Side-chain edits to a minibinder against a virion structural protein

Target, a virion structural protein or one domain of it: MANTFKVVNFAAEPNTAGANSGAAYDVYTAGSGVTAIVLGLVLANIHTSQITADVRLVSTTSARGGNNDVANGTSVIIAGAPIPVGSSLEIMSGNKVVLEAGDKLSIDCSVADKLSGTLSIMEIT

Starting binder, 67 residues: SNEKKKMKKQIRRLMKEAIKQFKNFMKRRGKEKFGDDKKLIKKAVRDFTKDVKRQEKFMLEFVDEIA

Predicted starting complex, target first:
Amino acid sequence: MANTFKVVNFAAEPNTAGANSGAAYDVYTAGSGVTAIVLGLVLANIHTSQITADVRLVSTTSARGGNNDVANGTSVIIAGAPIPVGSSLEIMSGNKVVLEAGDKLSIDCSVADKLSGTLSIMEIT
Amino acid sequence: SNEKKKMKKQIRRLMKEAIKQFKNFMKRRGKEKFGDDKKLIKKAVRDFTKDVKRQEKFMLEFVDEIA
């Protein structure tokens, strides 16, 4: 079993992030044979006015039983969180969110190409 | 242990690179616009750096929790 720390950096320039473009940006997908521990996410406003950000967990975890168990669902971590001009938002620190193989962390913002950030994870293989 | 030291060194390198990448991106973005708002760019870089450093501290503490 190996523990590998990784940081996924994304900026609007190299990756087209967009709110209202109709598609959220998948910042990370856990690979085959990987369990990932999300250690934190920093979101930076690179716009000249306020933006809002959404963060979603897209899970492929199998149902655990019963008719009310939801498998392969999308959970909203934050919705419409405001990030003031010249500011960053730090989230998920200390939560140790677990992503199993195929699970994704997706982000979106209110203004296309105006969100930048850093995702910190540890992969267990 | 040597494994903890290796993990902490990796974390520090990764966070330094994240800050560098963001700073370079903000610098390049300013070059693309006539009449750069240097004060806003400076604030954004400072704020991002502060948050990434806080995340770094959490990750370093997390290494101490795992064997």
């Amino acid at each position: 079993m190996a523990n590998t720390f990784k940081v996924v950096n994304f900026a609007a320039e190299p990756n087209t992030a967009g709110a209202n473009s109709g598609a959220a940006y998948d910042v990370y997908t856990a690979g085959s044979g990987v369990t990932a521990i999300v250690l934190g996410l920093v979101l930076a406003n690179i716009h000249t006015s306020q933006i809002t950000a959404d963060v979603r967990l897209v899970s492929t975890t199998s149902a655990r039983g019963g008719n009310n168990d939801v498998a392969n669902g999308t959970s909203v971590i934050i919705a419409g969180a405001p990030i003031p001009v010249g500011s960053s938002l730090e989230i998920m620190s200390g939560n140790k969110v677990v992503l199993e193989a195929g699970d994704k962390l997706s982000i979106d913002c209110s203004v296309a190409d105006k969100l930048s950030g850093t995702l910190s994870i540890m992969e267990i293989t | 242990s040597n494994e903890k030291k290796k993990m902490k060194k990796q974390i520090r390198r990764l966070m330094k690179e994240a800050i560098k990448q963001f700073k370079n991106f903000m610098k390049r973005r300013g070059k693309e616009k006539f009449g750069d708002d240097k004060k806003l760019i400076k604030k954004a870089v400072r704020d991002f750096t502060k948050d990434v450093k806080r995340q770094e501290k959490f990750m370093l503490e997390f290494v101490d929790e795992i064997a």

The binder laid two helices across a site made of target strands and adjoining loops. Helix 1 ran from target F5 past V7 and N9 to E13 and I46, and helix 2 returned from target V85 past V42, E90 and L39 to M122. All structures and binding effects reported here were predicted by computation, and none was measured. Each candidate was made from, and compared with, the best design so far, termed the baseline.

The first candidate carried A44F in helix 2, where binder A44 rested against target G86. Predicted affinity fell sharply. The new ring reached target A44, G86 and S87, but binder F22 and M26 lost contact with target I46. The bulky ring probably disturbed the neighbouring packing, and it was discarded.

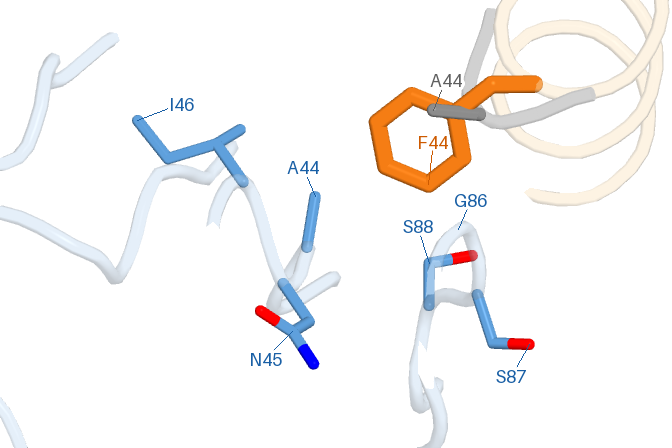
A44F near target A44, G86 and S87, with the old side chain gray, the new one orange and target residues blue. Throughout, dashed lines are the polar contacts of just the one model drawn; the text counts only contacts that most of the models share.

L14Y replaced a helix 1 leucine that lay along target F5, K6 and V7. It lowered computed affinity far below the baseline. Tyrosine touched the same residues, while binder Q55 lost its hydrogen bond to target S93. A rigid ring may have fitted poorly against this strand, and leucine stayed.

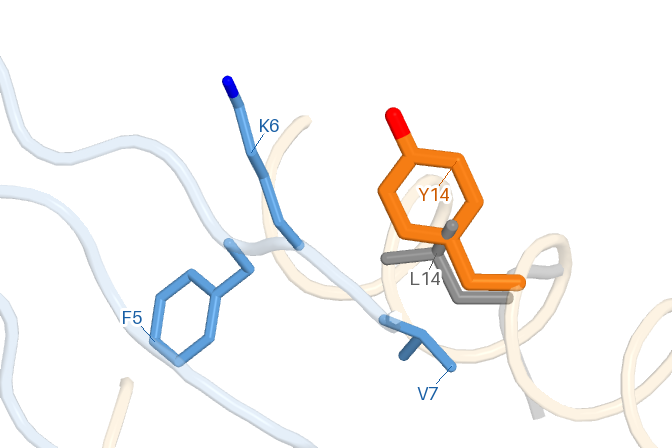
L14Y beside target F5, K6 and V7.

Q21F/F58Y changed both helices. Binder Q21 had hydrogen-bonded to target N9, and binder F58 had contacted target L39 and G94. The modelled binder gripped the target better, and the pair entered the baseline. Binder F21 spread over target N9, F10 and A11, Y58 met target S93, and binder K33 and F34 replaced M26 and R29 against target I46. Broader nonpolar contact may have helped, although neither edit was tested alone.

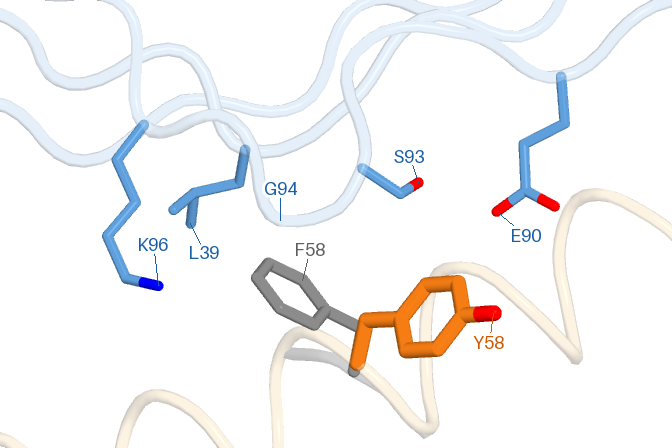
F58Y with target L39, S93, G94 and K96.

I66W enlarged a residue near the binder's C-terminus that touched target M122. The candidate was predicted to be on par with the baseline and was not kept. Tryptophan also reached target N3, I37 and I124, but added contact at this edge apparently counted for little.

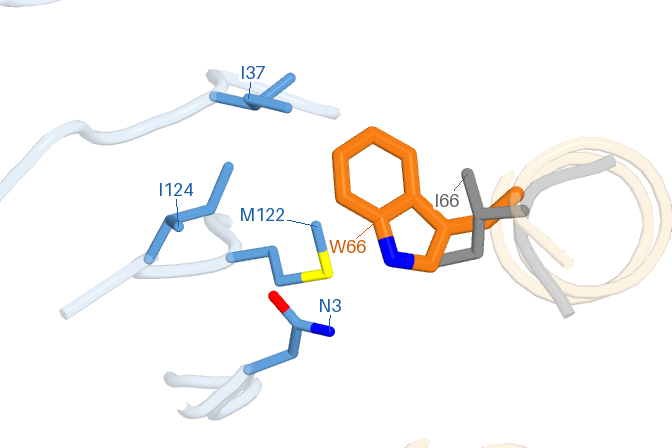
I66W among target N3, I37, M122 and I124.

R29L/D51G removed two charges. Binder R29 had formed a salt bridge with target E13, while D51 had lain against target V42 and the like-charged E90. Computed binding was essentially unaffected, and neither edit was retained. Leucine made no lasting target contact, and glycine only grazed V42 and E90. Relief of repulsion may have been offset by lost contact.

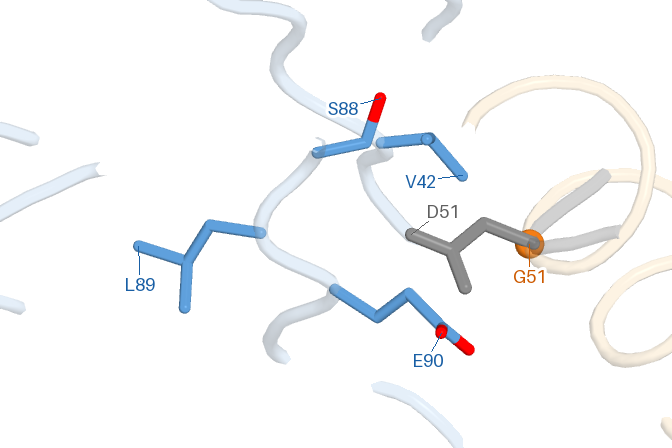
D51G near target V42, S88 and E90.

R29M changed the arginine paired with target E13 on its own. According to the prediction, the binder held the target no better or worse. Methionine formed no persistent contact, suggesting that the salt bridge contributed little. The baseline was unchanged.

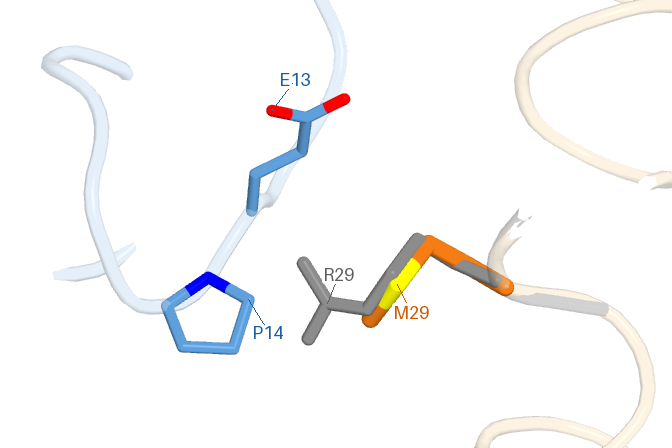
R29M near target E13 and P14.

K53R altered a helix 2 lysine that had no regular contact with the target. Affinity was predicted to stay put, and the edit was dropped. Arginine also stayed clear of the target, consistent with a neutral exchange of like charges outside the interface.

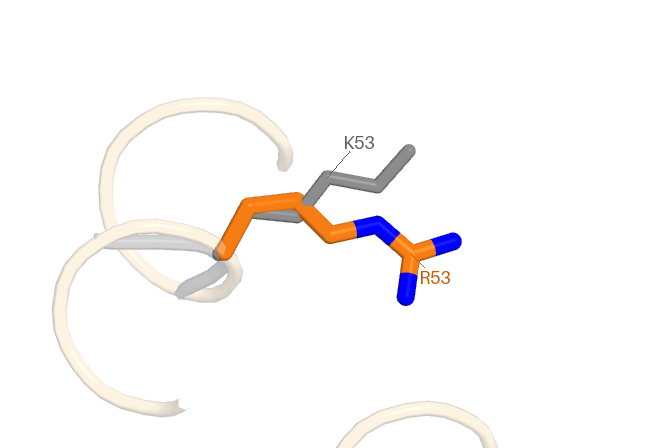
K53R, with no target residue close enough to be drawn.

F48Y added a hydroxyl to the binder ring that covered target V42, A44, G117 and T118. It kept computed affinity at about baseline and was not adopted. Tyrosine hydrogen-bonded to the backbone and side chain of target T118. These bonds may only have repaid the cost of stripping water from the hydroxyl.

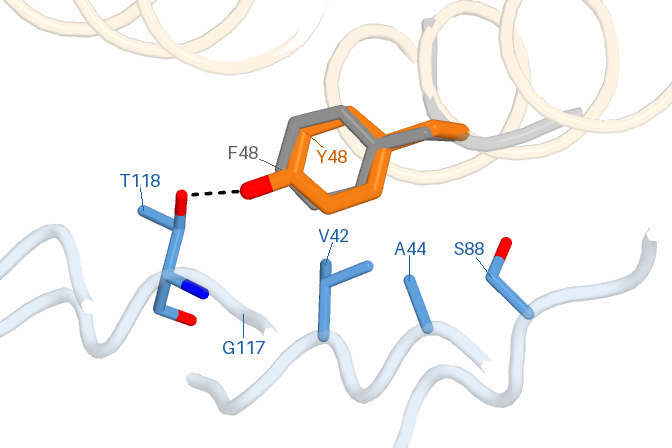
F48Y with target V42, A44, G117 and T118.

E65N replaced the binder glutamate that formed a salt bridge with target K96. The modelled grip was about the same, so glutamate remained. Asparagine did not engage the target. This peripheral ion pair, like the one at target E13, appeared dispensable, perhaps because water competed for both charges.

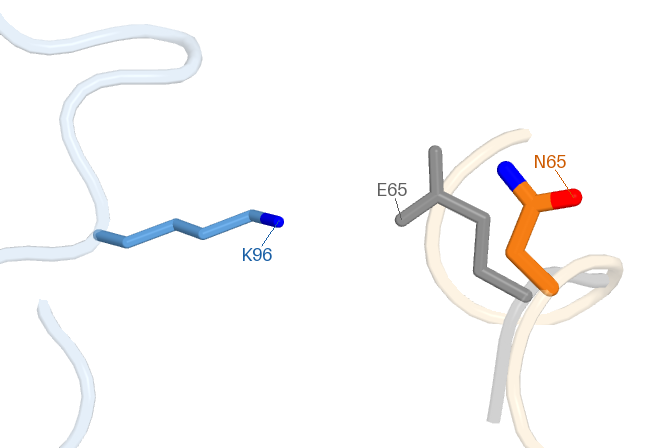
E65N near target K96.

I11M/F25K altered helix 1, where binder I11 touched target F5 and binder F25 covered target A11, E13 and I46. The candidate was predicted to bind far more loosely and was rejected. Methionine still met F5, while lysine kept A11 and formed a salt bridge with E13 but lost I46. Trading a ring for a charge was a plausible cause, but a poor methionine fit could not be excluded.

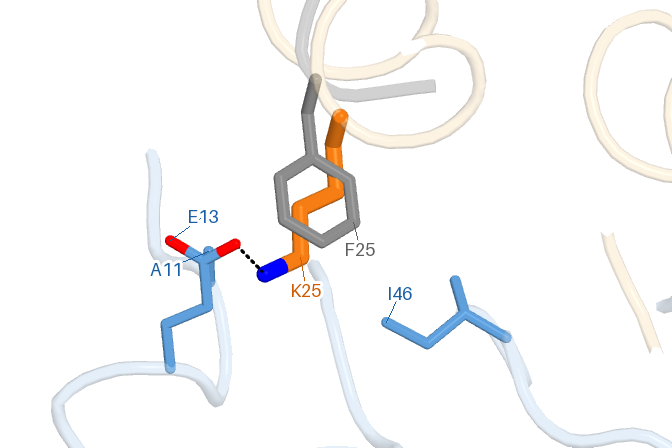
F25K beside target A11, E13 and I46.

L14T/F48Y combined a smaller residue at the leucine spanning target F5, K6 and V7 with the earlier edit of the ring over target V42 and T118. Predicted binding suffered, and the baseline stood. Tyrosine again hydrogen-bonded to T118, whereas threonine reached only V7. Because F48Y alone had been neutral, L14T was the likely cause. Binder position 14 seemed to need leucine's reach without tyrosine's bulk.

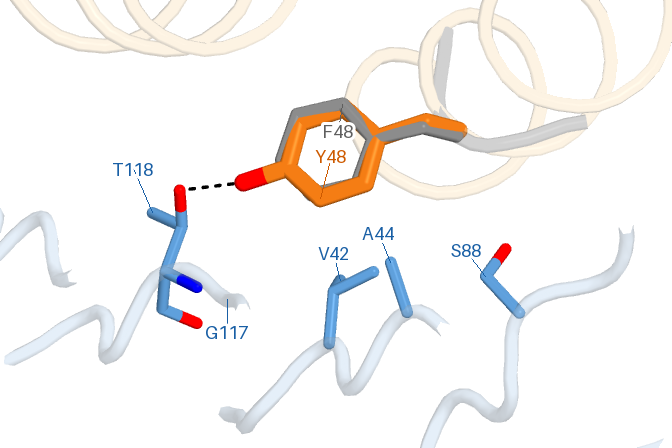
F48Y from the L14T/F48Y candidate, with target V42, A44, G117 and T118.

M15Y replaced a binder methionine that only brushed target V7 and S120. According to the prediction, it made the binder much worse at holding the target, and it was set aside. Tyrosine pressed against V7 and hydrogen-bonded to S120, but binder Q10 lost its packing against target F5, and binder A18 parted from target T118. The ring may have pushed helix 1 out of position.

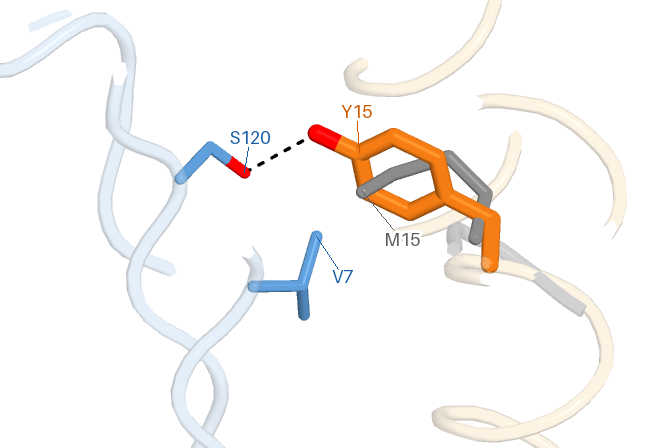
M15Y beside target V7 and S120.

V63M lengthened a helix 2 residue that contacted target F5. Expected affinity stayed about level, and valine was kept. Methionine touched the same ring, so either nonpolar side chain appeared adequate there.

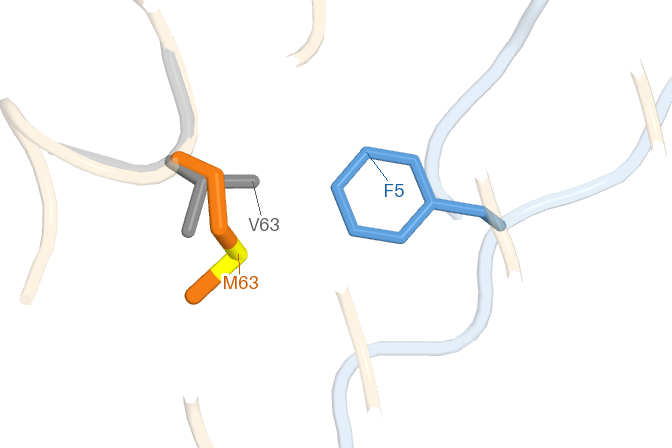
V63M beside target F5.

F62T replaced the binder ring seated among target F5, L39, K96 and M122. It lowered predicted affinity relative to the baseline and was discarded. Threonine maintained none of those contacts, probably being too short to fill this largely hydrophobic patch.

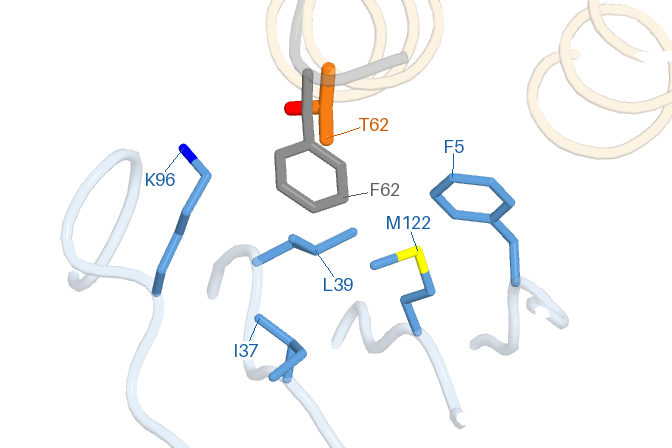
F62T among target F5, L39, K96 and M122.

F22I exchanged the helix 1 ring lying on target A44, I46 and S116 for a branched side chain. The modelled binder gripped the target less well, so phenylalanine stayed. Isoleucine only skimmed S116, although binder M26 regained contact with target I46. Nonpolar character was apparently insufficient without the ring's reach.

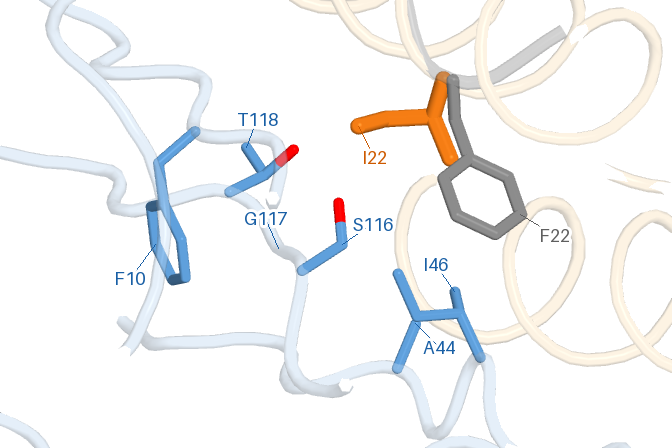
F22I near target A44, I46 and S116.

F34L changed the binder residue resting on target loop residues I46 and H47. The candidate was predicted to bind more tightly and became the baseline. Leucine kept both contacts, while binder K33 gained a backbone hydrogen bond to target K114 and no longer sat close to its positive charge. The smaller side chain may have let this end of the helix settle more favorably.

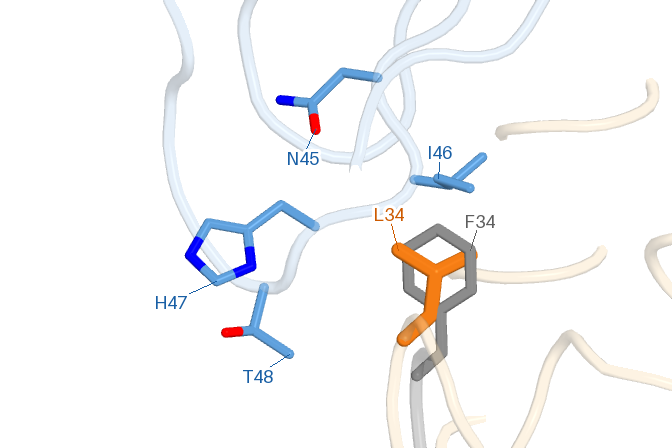
F34L with target N45, I46, H47 and T48.

I11W/A18V enlarged binder I11, which touched target F5, and binder A18, which touched target T118. Computed binding suffered badly, and both edits were dropped. Tryptophan additionally reached target S120 and valine reached target V7, but binder F22 lost target S116 and binder Q55 lost its hydrogen bond to the target L39 backbone. Crowding was a likely explanation, though it could not be assigned to either edit.

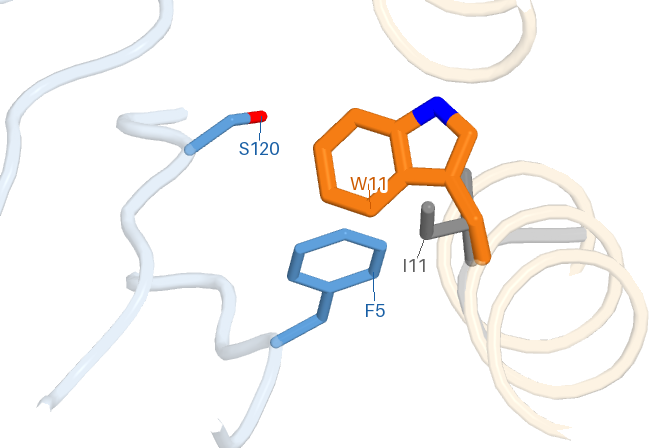
I11W beside target F5 and S120.

D51A replaced the binder aspartate lying against target V42 and the negatively charged E90. According to the prediction, the binder became better at holding the target, and the edit was carried forward. Alanine touched both residues without the repulsion. Its methyl group preserved packing and would favor the helix, which may explain why glycine, tested with R29L on an earlier baseline, had brought no gain.

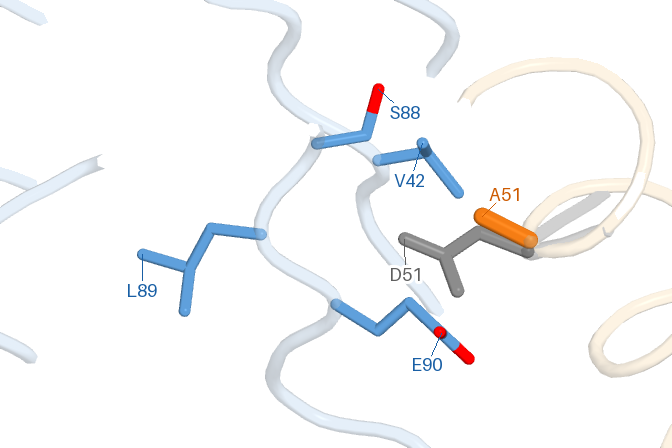
D51A near target V42, S88 and E90.

K33Y/A44V changed binder K33, which touched target I46 and hydrogen-bonded to target D113 and K114, and binder A44, which rested on target G86. Predicted affinity stayed about the same, and the baseline was retained. Tyrosine contacted target A12 and I46 but lost the hydrogen bonds. Valine still met G86, while binder K43 lost its hydrogen bond to target S87. Position 44 appeared to accept modest enlargement, although the edits could have offset each other.

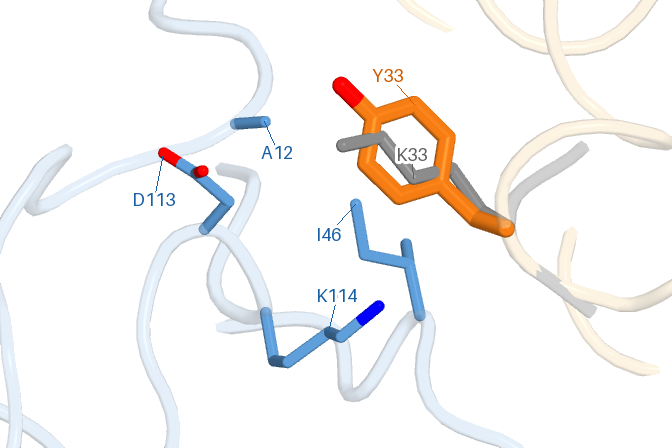
K33Y with target A12, I46, D113 and K114.

The best design carried Q21F/F34L/D51A/F58Y. It was predicted to bind far better than the starting binder, and its interface was modelled with confidence.

Its sequence was: SNEKKKMKKQIRRLMKEAIKFFKNFMKRRGKEKLGDDKKLIKKAVRDFTKAVKRQEKYMLEFVDEIA

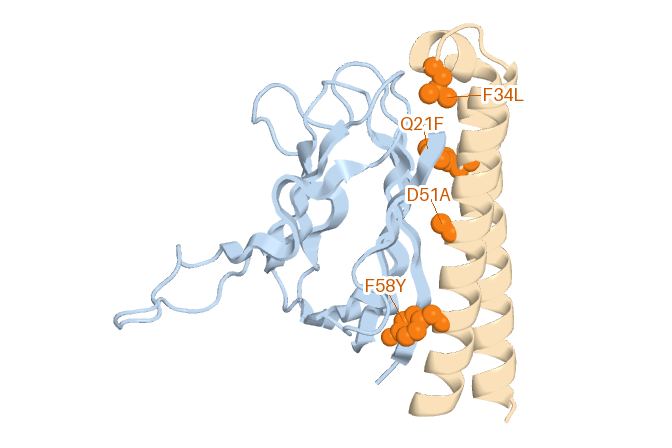
The final complex, with the target pale blue, the binder pale orange and side chains that differ from the start as orange spheres.

Overall, the predictions favored nonpolar side chains sized to the target's strand surface. The clearest support was for binder L14 along target F5 to V7, binder F22 over target A44 and I46, and binder F62 among target F5, L39 and M122. Binder position 48 accepted phenylalanine or tyrosine over target V42. Leucine was preferred to phenylalanine at binder position 34, against target I46 and H47, and alanine to aspartate at position 51, beside target E90. Binder F21, Y58, I11 and F25 belonged to the favored interface, but their evidence came only from paired edits.

The predictions argued against aromatic rings at binder positions 14, 15 and 44, shorter side chains at 14, 22 and 62, and a negative charge facing target E90. Salt bridges to target E13 and K96, extra hydrogen bonds to target T118 and added bulk near the binder's C-terminus made little computed difference. What they favored was a close fit that left neighbouring contacts in place.